# Mutating a minibinder against a Bdellovibrionales Nif11 domain-containing protein

Target sequence: MESQSQEQNLSPSPFAVQDFYSELATRVSGYNAKLILDMALIEVGFDFTEVSAEEKKLNCDEAKNLCLELIKQGGPAFQVGKNLYHQIQ

Starting binder sequence: SRRRRRIEEFLRVREDAVDLVRRNFDDREKLERQFVKFLREVGEDEEEEESEEQLERLVRDLLDQFIRKNDKEGLIRFLENAAEDFLEEVAAQN

Backbone model:
Amino acid sequence: MESQSQEQNLSPSPFAVQDFYSELATRVSGYNAKLILDMALIEVGFDFTEVSAEEKKLNCDEAKNLCLELIKQGGPAFQVGKNLYHQIQ
Amino acid sequence: SRRRRRIEEFLRVREDAVDLVRRNFDDREKLERQFVKFLREVGEDEEEEESEEQLERLVRDLLDQFIRKNDKEGLIRFLENAAEDFLEEVAAQN
Repeated sequence: MESQSQEQNLSPSPFAVQDFYSELATRVSGYNAKLILDMALIEVGFDFTEVSAEEKKLNCDEAKNLCLELIKQGGPAFQVGKNLYHQIQ
Repeated sequence: SRRRRRIEEFLRVREDAVDLVRRNFDDREKLERQFVKFLREVGEDEEEEESEEQLERLVRDLLDQFIRKNDKEGLIRFLENAAEDFLEEVAAQN
């Protein structure tokens, strides 16, 4: 999947996985934030290695799908997913 | 009483959304309108500056996740689970 990049004019702005972690960690413990995020990454089918998952940069489609998954989980993840979704758009 | 009215309105909006999904899973315009109402009820008050256009775009993307997969029951499960924290918070206040 290579149709998107980090340009302000024609390309969406991707986030790194750690941006999602940081937002979750403002609402829950760091342990729970990582658990929530790992479950969401698994659900959206991301290939990741244990070493670099948090540093992985996301294209806009990946970031959007992750936001939508967090919204579907509800609770504290709902607000994080909704807030970050609007930053992608 | 105002709190009870908010709870009753939230529950009504969720029930209407579930009923609409069961009856009209293919009716995008009705689903979109009802889901905009639902997400506005679940969101915190501090999110009130969210534009109608922003919310409609989110709802379209969210509904696409379920409709492309013909996942009617998943959408119903989403509605039933998405406000669990809200209902638990309200129950704790009573």

The target was a Nif11 domain-containing protein from a Bdellovibrionales bacterium, or possibly one domain of it. Its largely helical site combined nonpolar and aromatic side chains (Leu68, Ile71, Phe78, Tyr85 and His86) with Lys64, Lys72, Lys82 and a loop at Gly74 and Gly75. The 94-residue minibinder met it with helices 2, 3 and 4 and the loop preceding helix 3.

All structures and shifts in binding described here were computed, and none was checked by experiment. Each candidate was built from and compared with the best design so far, called the parent sequence.

## p.Glu44Asp/p.Leu58Phe

Binder Glu44 lay in the loop without a steady target contact, while Leu58 on helix 3 sat against target Ile71, Lys82, Tyr85 and His86. Predicted binding was much weaker, and no reliable pose emerged. A phenyl ring may be too bulky for the space that leucine filled.

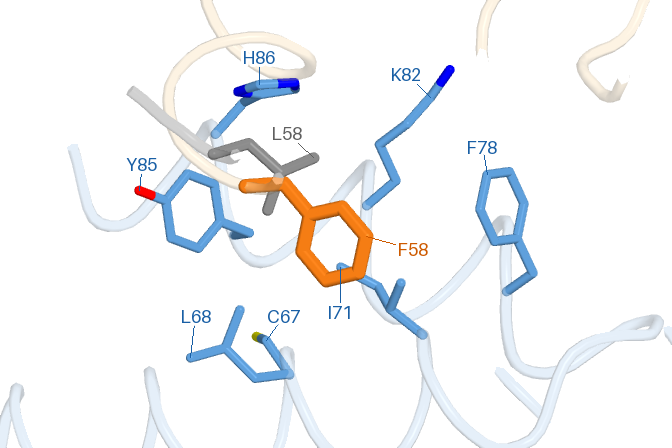
p.Leu58Phe overlaid on the parent pose (old side chain gray, new orange), with target residues including Ile71, Lys82, Tyr85 and His86 in blue. The close-ups each come from a single predicted structure, whose polar contacts are dashed; the text counts only contacts that most of the models share.

## p.Glu44Lys/p.Asp61Asn

This candidate reversed the charge of the binder's noncontacting Glu44 and neutralized Asp61 on helix 3, which formed a salt bridge with target Lys64, hydrogen-bonded to Tyr85 and touched Leu68. Predicted affinity decreased sharply, leaving the pose uncertain. Both mutations made the binder more positive, which probably suited the lysine-rich site poorly.

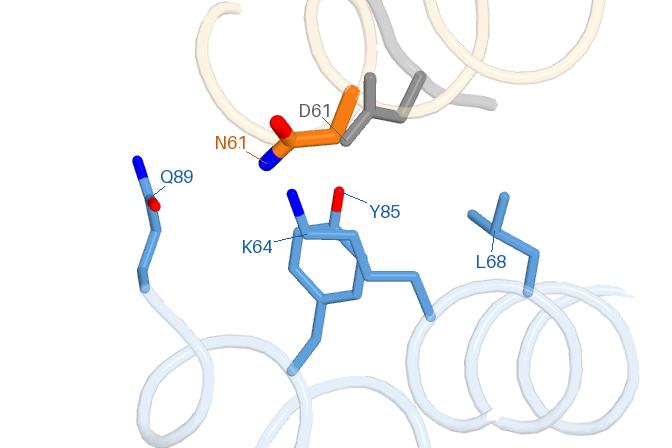
p.Asp61Asn with target Lys64, Leu68, Tyr85 and Gln89.

## p.Glu50Arg/p.Phe66Val

In the binder's loop, Glu50 paired with target Lys82 and hydrogen-bonded to His86; on helix 3, Phe66 leaned on target Lys72. Predicted affinity was essentially unchanged, and the parent sequence stayed. Arg50 kept only the His86 packing, and Val66 scarcely reached Lys72. The pose shifted, and new contacts, including a salt bridge from binder Lys69 to target Glu69, may have offset the losses.

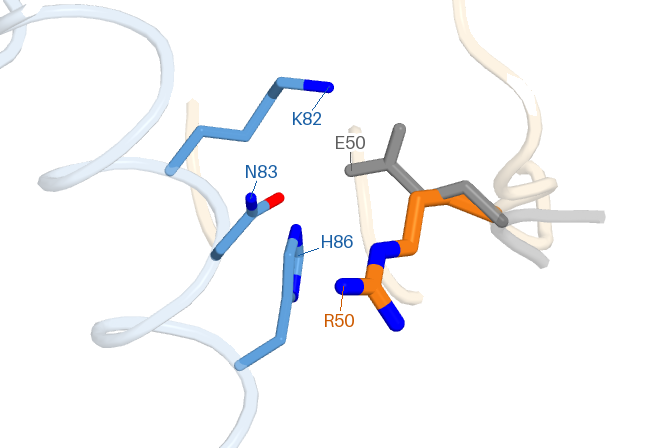
p.Glu50Arg with target Lys82, Asn83 and His86.

## p.Leu39Lys/p.Leu58Tyr

Two binder leucines changed: Leu39 on helix 2, which rested on target Phe78, and Leu58, among target Ile71, Lys82, Tyr85 and His86. Predicted binding was far weaker, and the binder could not be placed with confidence. Charge beside an aromatic patch, crowding by another ring at position 58, or both could be responsible.

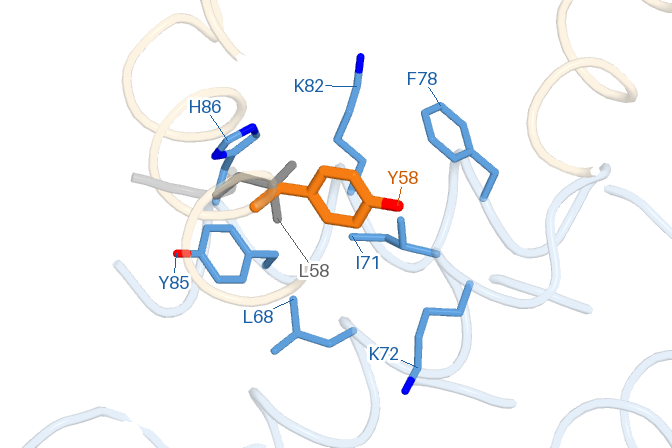
p.Leu58Tyr overlaid on the parent pose, near target Ile71, Lys82, Tyr85 and His86.

## p.Glu47Gly/p.Leu62Lys

Binder Glu47 had no lasting target contact from the loop, whereas Leu62 on helix 3 packed against target Ile71 and Lys72. The pair gave much lower predicted affinity and no dependable pose. Lysine plausibly put an unwelcome charge beside nonpolar Ile71 and positive Lys72, and glycine may also have loosened the loop.

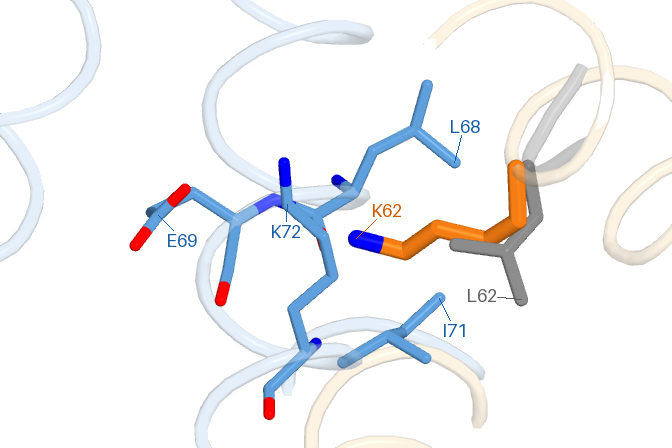
p.Leu62Lys overlaid on the parent pose, near target Leu68, Glu69, Ile71 and Lys72.

## p.Gly43Asp/p.Glu50Pro

Both mutations fell in the binder's loop, where Gly43 grazed target Gln79 and Lys82, and Glu50 made polar contacts with Lys82 and His86. Predicted affinity increased, and this candidate became the parent sequence. Pro50 lay against His86 without the former salt bridge or hydrogen bond, and Asp43 only brushed Lys82. The contacts alone did not explain the gain; perhaps proline stiffened the loop while aspartate kept a negative charge near Lys82.

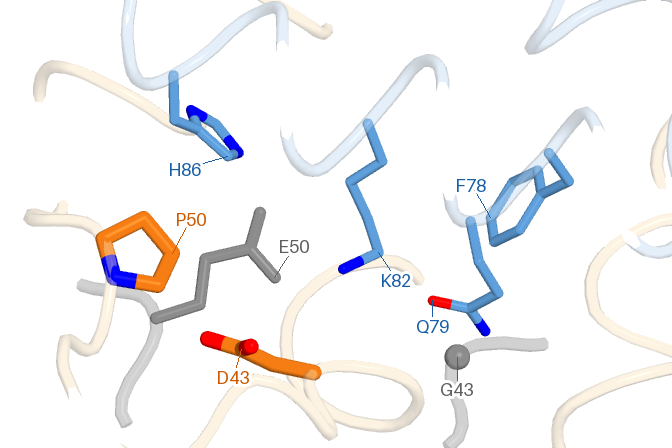
p.Gly43Asp/p.Glu50Pro with target Phe78, Gln79, Lys82 and His86.

## p.Glu46Leu/p.Leu63Val

Neither Glu46 in the binder's loop nor Leu63 on helix 3 touched the target consistently. Predicted binding was weaker. The replacements made no steady contacts either, so the cause may lie within the binder, for instance in valine's poorer fit to a helix.

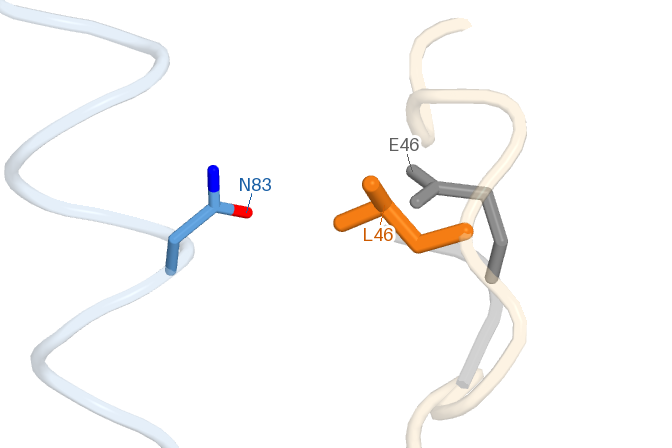
p.Glu46Leu with target Asn83.

## p.Arg57Val/p.Phe86Leu

Binder Arg57 on helix 3 hydrogen-bonded through its backbone to target Tyr85, and Phe86 on helix 4 skimmed target Gln79. This candidate had lower predicted affinity. Val57 packed against Tyr85 without that bond, and Leu86 had no stable target contact. The lost bond or the smaller side chains could account for the decrease.

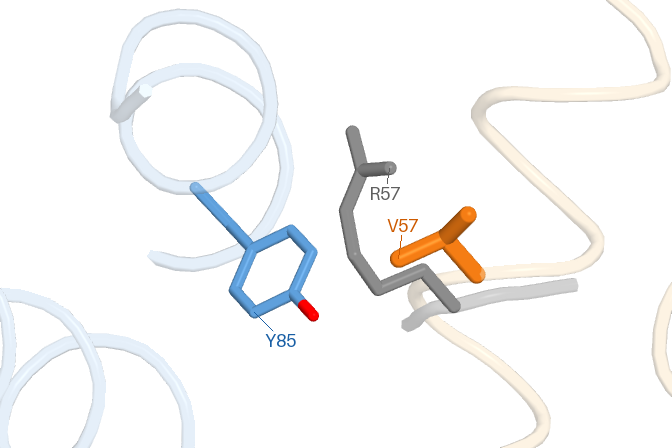
p.Arg57Val with target Tyr85.

## p.Phe38Tyr/p.Asp85Glu

Binder Phe38 on helix 2 lightly touched target Phe78, and Asp85 on helix 4 lay against target Gly75 and Pro76. Predicted binding was stronger, and both mutations joined the parent sequence. Tyr38 remained peripheral, while Glu85 kept its packing and formed a salt bridge with target Arg27. A hydrogen bond also appeared between the backbones of binder Ala82 and target Gly75. Glutamate's extra reach is a likely explanation, although it was not tested alone.

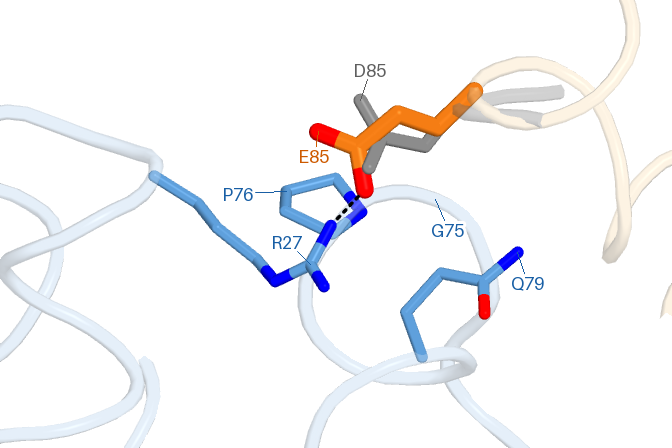
p.Asp85Glu with target Arg27, Gly75, Pro76 and Gln79.

## p.Leu39Phe/p.Glu48Asp

Binder Leu39 contacted target Phe78, and loop residue Glu48 had no regular partner on the target. Predicted affinity stayed about level, so neither mutation was kept. Phe39 reached both Phe78 and Lys82, and binder Tyr38, Val42 and Asp43 gained packing. There seemed to be room for a ring, but the added contacts brought no net benefit.

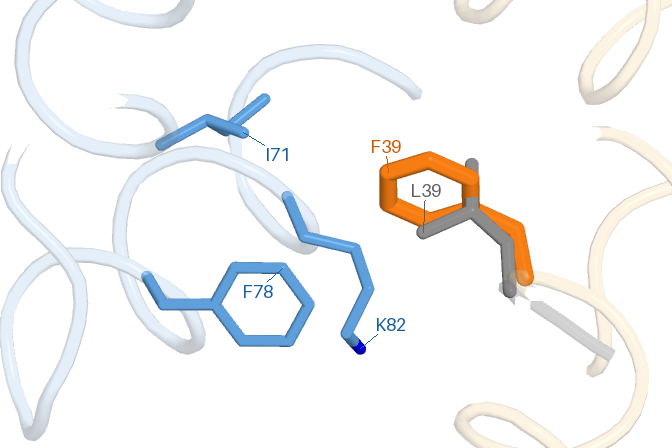
p.Leu39Phe with target Ile71, Phe78 and Lys82.

## p.Leu39Phe/p.Ala82Thr

The same change at binder Leu39 came with one at Ala82 on helix 4. Both residues touched target Phe78, and Ala82 also held the backbone bond to Gly75. Predicted affinity decreased steeply. Thr82 still met Phe78 but lost that bond, and binder Glu85 parted from target Arg27 and Pro76. Since Phe39 had just been tolerated, the likelier cause was branched threonine crowding the target's glycine loop.

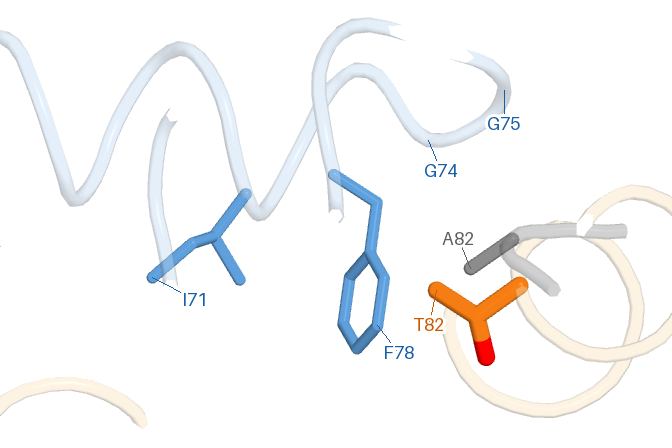
p.Ala82Thr with target Ile71, Gly74, Gly75 and Phe78.

## p.Gln65Ser/p.Ala82Gln

Binder Gln65 on helix 3 rested against target Lys72, and Ala82 sat by target Gly75 and Phe78. Binding was predicted to be much weaker. Ser65 hydrogen-bonded to Lys72 and Gln82 to the backbone of target Ile71, yet the Gly75 bond and the bridge from binder Glu85 to target Arg27 disappeared. The longer residue at 82 may have displaced helix 4.

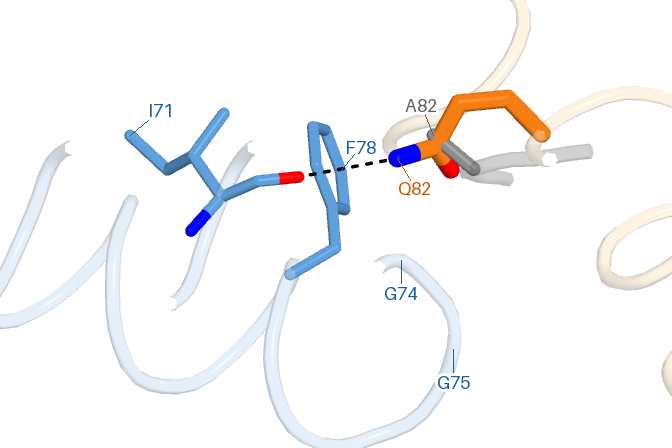
p.Ala82Gln with target Ile71, Gly74, Gly75 and Phe78.

## p.Leu39Gln/p.Arg57His

Binder Leu39 covered target Phe78. In this parent sequence, Arg57 bonded to target Tyr85 and the backbone of Gln89, while lying near the like charge of Lys64. Predicted affinity was far lower. Gln39 made only glancing contact with Phe78 and Lys82, and His57 kept just the Tyr85 bond. Losing nonpolar packing and arginine's reach probably outweighed any relief from repulsion.

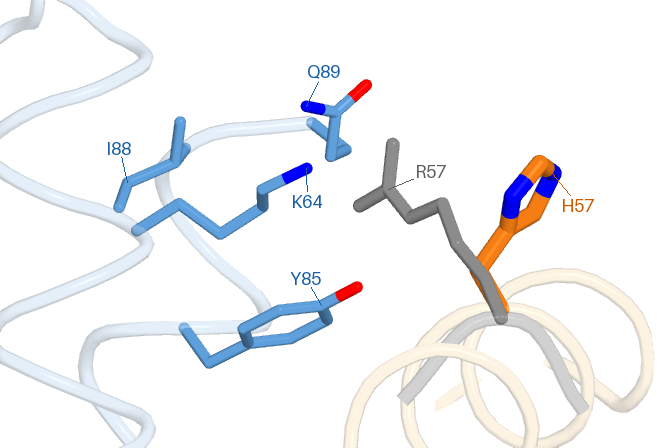
p.Arg57His with target Lys64, Tyr85, Ile88 and Gln89.

## p.Leu55Pro/p.Phe86Glu

Binder Leu55 on helix 3 and Phe86 on helix 4 made marginal contact with target His86 and Gln79, respectively. Predicted binding became far weaker, with no trustworthy pose. Such faint contacts hardly explain the loss. Proline may have disrupted helix 3, or glutamate may have disturbed the binder's own packing.

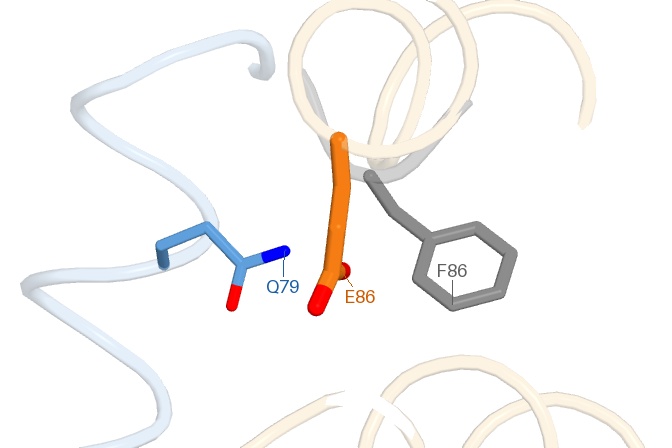
p.Phe86Glu overlaid on the parent pose, near target Gln79.

## p.Gln54Leu/p.Leu62Thr

On binder helix 3, Gln54 hydrogen-bonded to the backbone of target His86, and Leu62 packed against target Ile71. A large decrease in predicted affinity followed. Leu54 could not make that bond, Thr62 merely brushed Leu68 and Ile71, and binder Leu58 lost its packing with His86. As with lysine earlier, a polar residue at 62 seemed a poor partner for Ile71, though both mutations may have contributed.

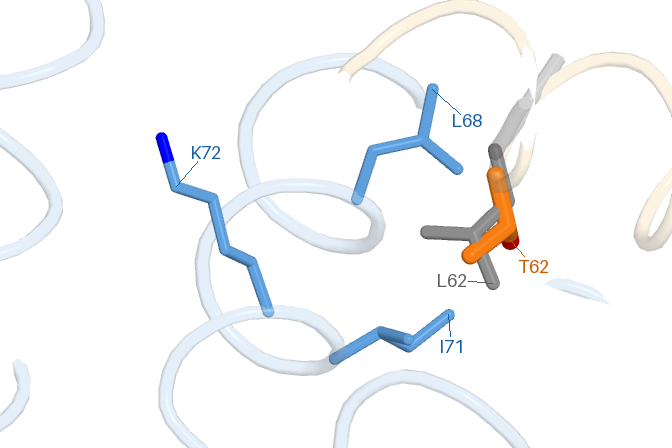
p.Leu62Thr with target Leu68, Ile71 and Lys72.

## p.Arg57Met/p.Phe86Leu

This candidate replaced binder Arg57, bonded to target Tyr85 and Gln89, and Phe86, at the edge of target Gln79. Predicted binding was much weaker. Met57 retained the backbone bond to Tyr85 but lost Gln89, Leu86 had no steady target contact, and binder Gln54 lost its bond to target His86. Arginine's polar tip may help secure this end of the site, but the mutation at 86 could also be responsible.

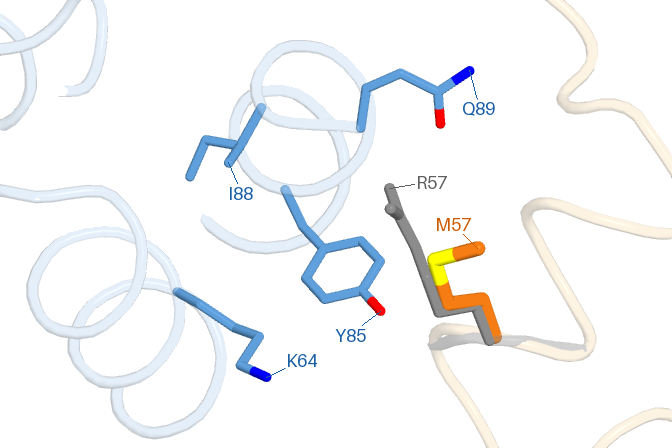
p.Arg57Met with target Lys64, Tyr85, Ile88 and Gln89.

## p.Phe66Tyr/p.Phe78Ala

Binder Phe66 lay along target Lys72, and the binder's Phe78 on helix 4 met the target's Ile71, Lys72 and Phe78. Predicted affinity was much lower, and the pose could not be established. Removing the ring at 78 probably left a gap in the nonpolar interface, although a cost from the Tyr66 hydroxyl could not be excluded.

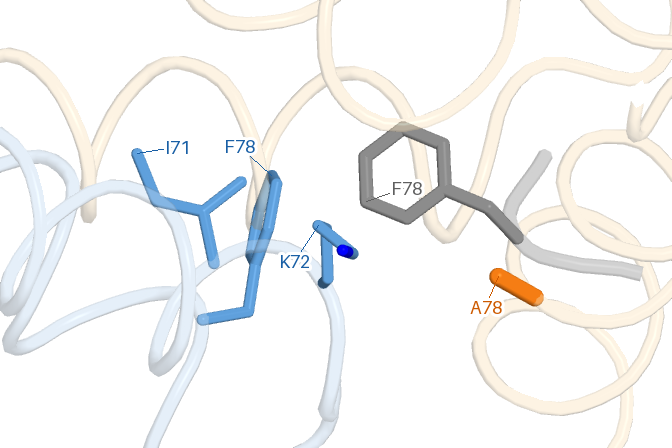
Binder p.Phe78Ala overlaid on the parent pose, near target Ile71, Lys72 and Phe78.

## p.Gln65Ile/p.Ala82Glu

Binder Gln65 touched target Lys72, while Ala82 adjoined target Gly75 and Phe78. Predicted affinity decreased greatly. Ile65 packed against Leu68 and Lys72, and Glu82 touched Gly74 and Phe78, now bonding to the Gly75 backbone through its side chain. Binder Glu85 again lost target Arg27 and Pro76, suggesting that bulk at 82 unseated helix 4.

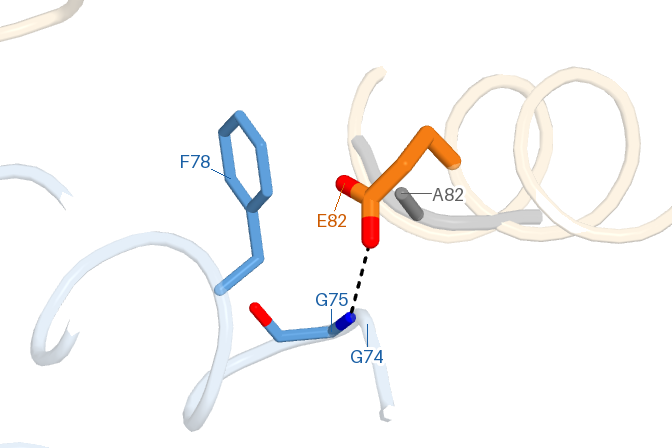
p.Ala82Glu with target Gly74, Gly75 and Phe78.

## p.Leu39Val/p.Phe66Val

Valine replaced binder Leu39, against target Phe78, and Phe66, against target Lys72. Predicted binding was far weaker. Val39 still met Phe78, but Val66 hardly reached Lys72, and the backbone bond from binder Ala82 to target Gly75 was lost. Val66 had been tolerated alongside Arg50 in a shifted pose, so the cost may reflect Val39, the two smaller residues together, or the different parent sequence.

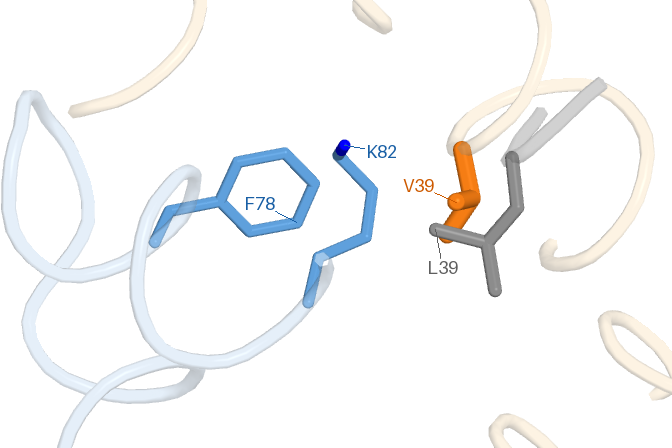
p.Leu39Val with target Phe78 and Lys82.

## p.Phe38Tyr/p.Gly43Asp/p.Glu50Pro/p.Asp85Glu

The best design combined the two retained pairs, and its predicted affinity was far higher than that of the start. Its confidently modelled interface included salt bridges from binder Asp43 to target Lys82 and from binder Glu85 to target Arg27.

Final binder sequence: SRRRRRIEEFLRVREDAVDLVRRNFDDREKLERQFVKYLREVDEDEEEEPSEEQLERLVRDLLDQFIRKNDKEGLIRFLENAAEEFLEEVAAQN

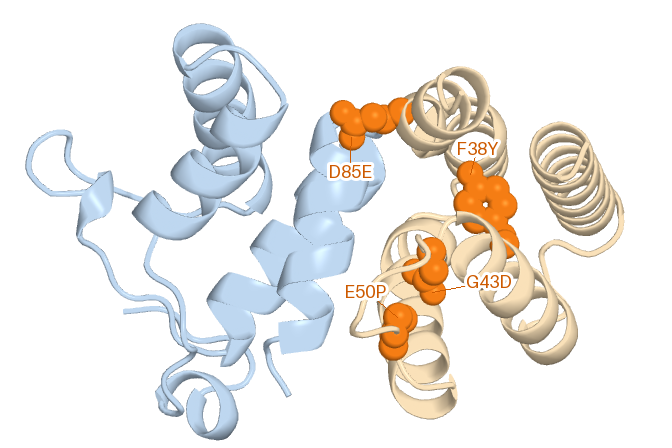
The final complex, with the target pale blue, the binder pale orange and the side chains that differ from the start as orange spheres.

## What this target wants from a binder

The predictions favored a nonpolar center, with binder Leu58, Leu62 and Phe78 around target Ile71, and leucine or phenylalanine at binder position 39 against target Phe78. They also favored a small residue at binder 82: every larger replacement for alanine came with loss of the backbone-to-backbone bond to target Gly75 and the salt bridge to Arg27.

Around that center, they favored acidic binder residues at 43, 61 and 85, proline at 50, and Gln54 and Arg57 for hydrogen bonds to the target's C-terminal backbone. Binder Tyr38 was retained without a clear role.

Because mutations came in pairs, these individual preferences remain inferences. On the binder, the predictions argued against rings at 58, polar residues at 39 or 62, proline at 55, truncating Phe78, replacing Phe86 and enlarging Ala82, even when the larger residue made new contacts.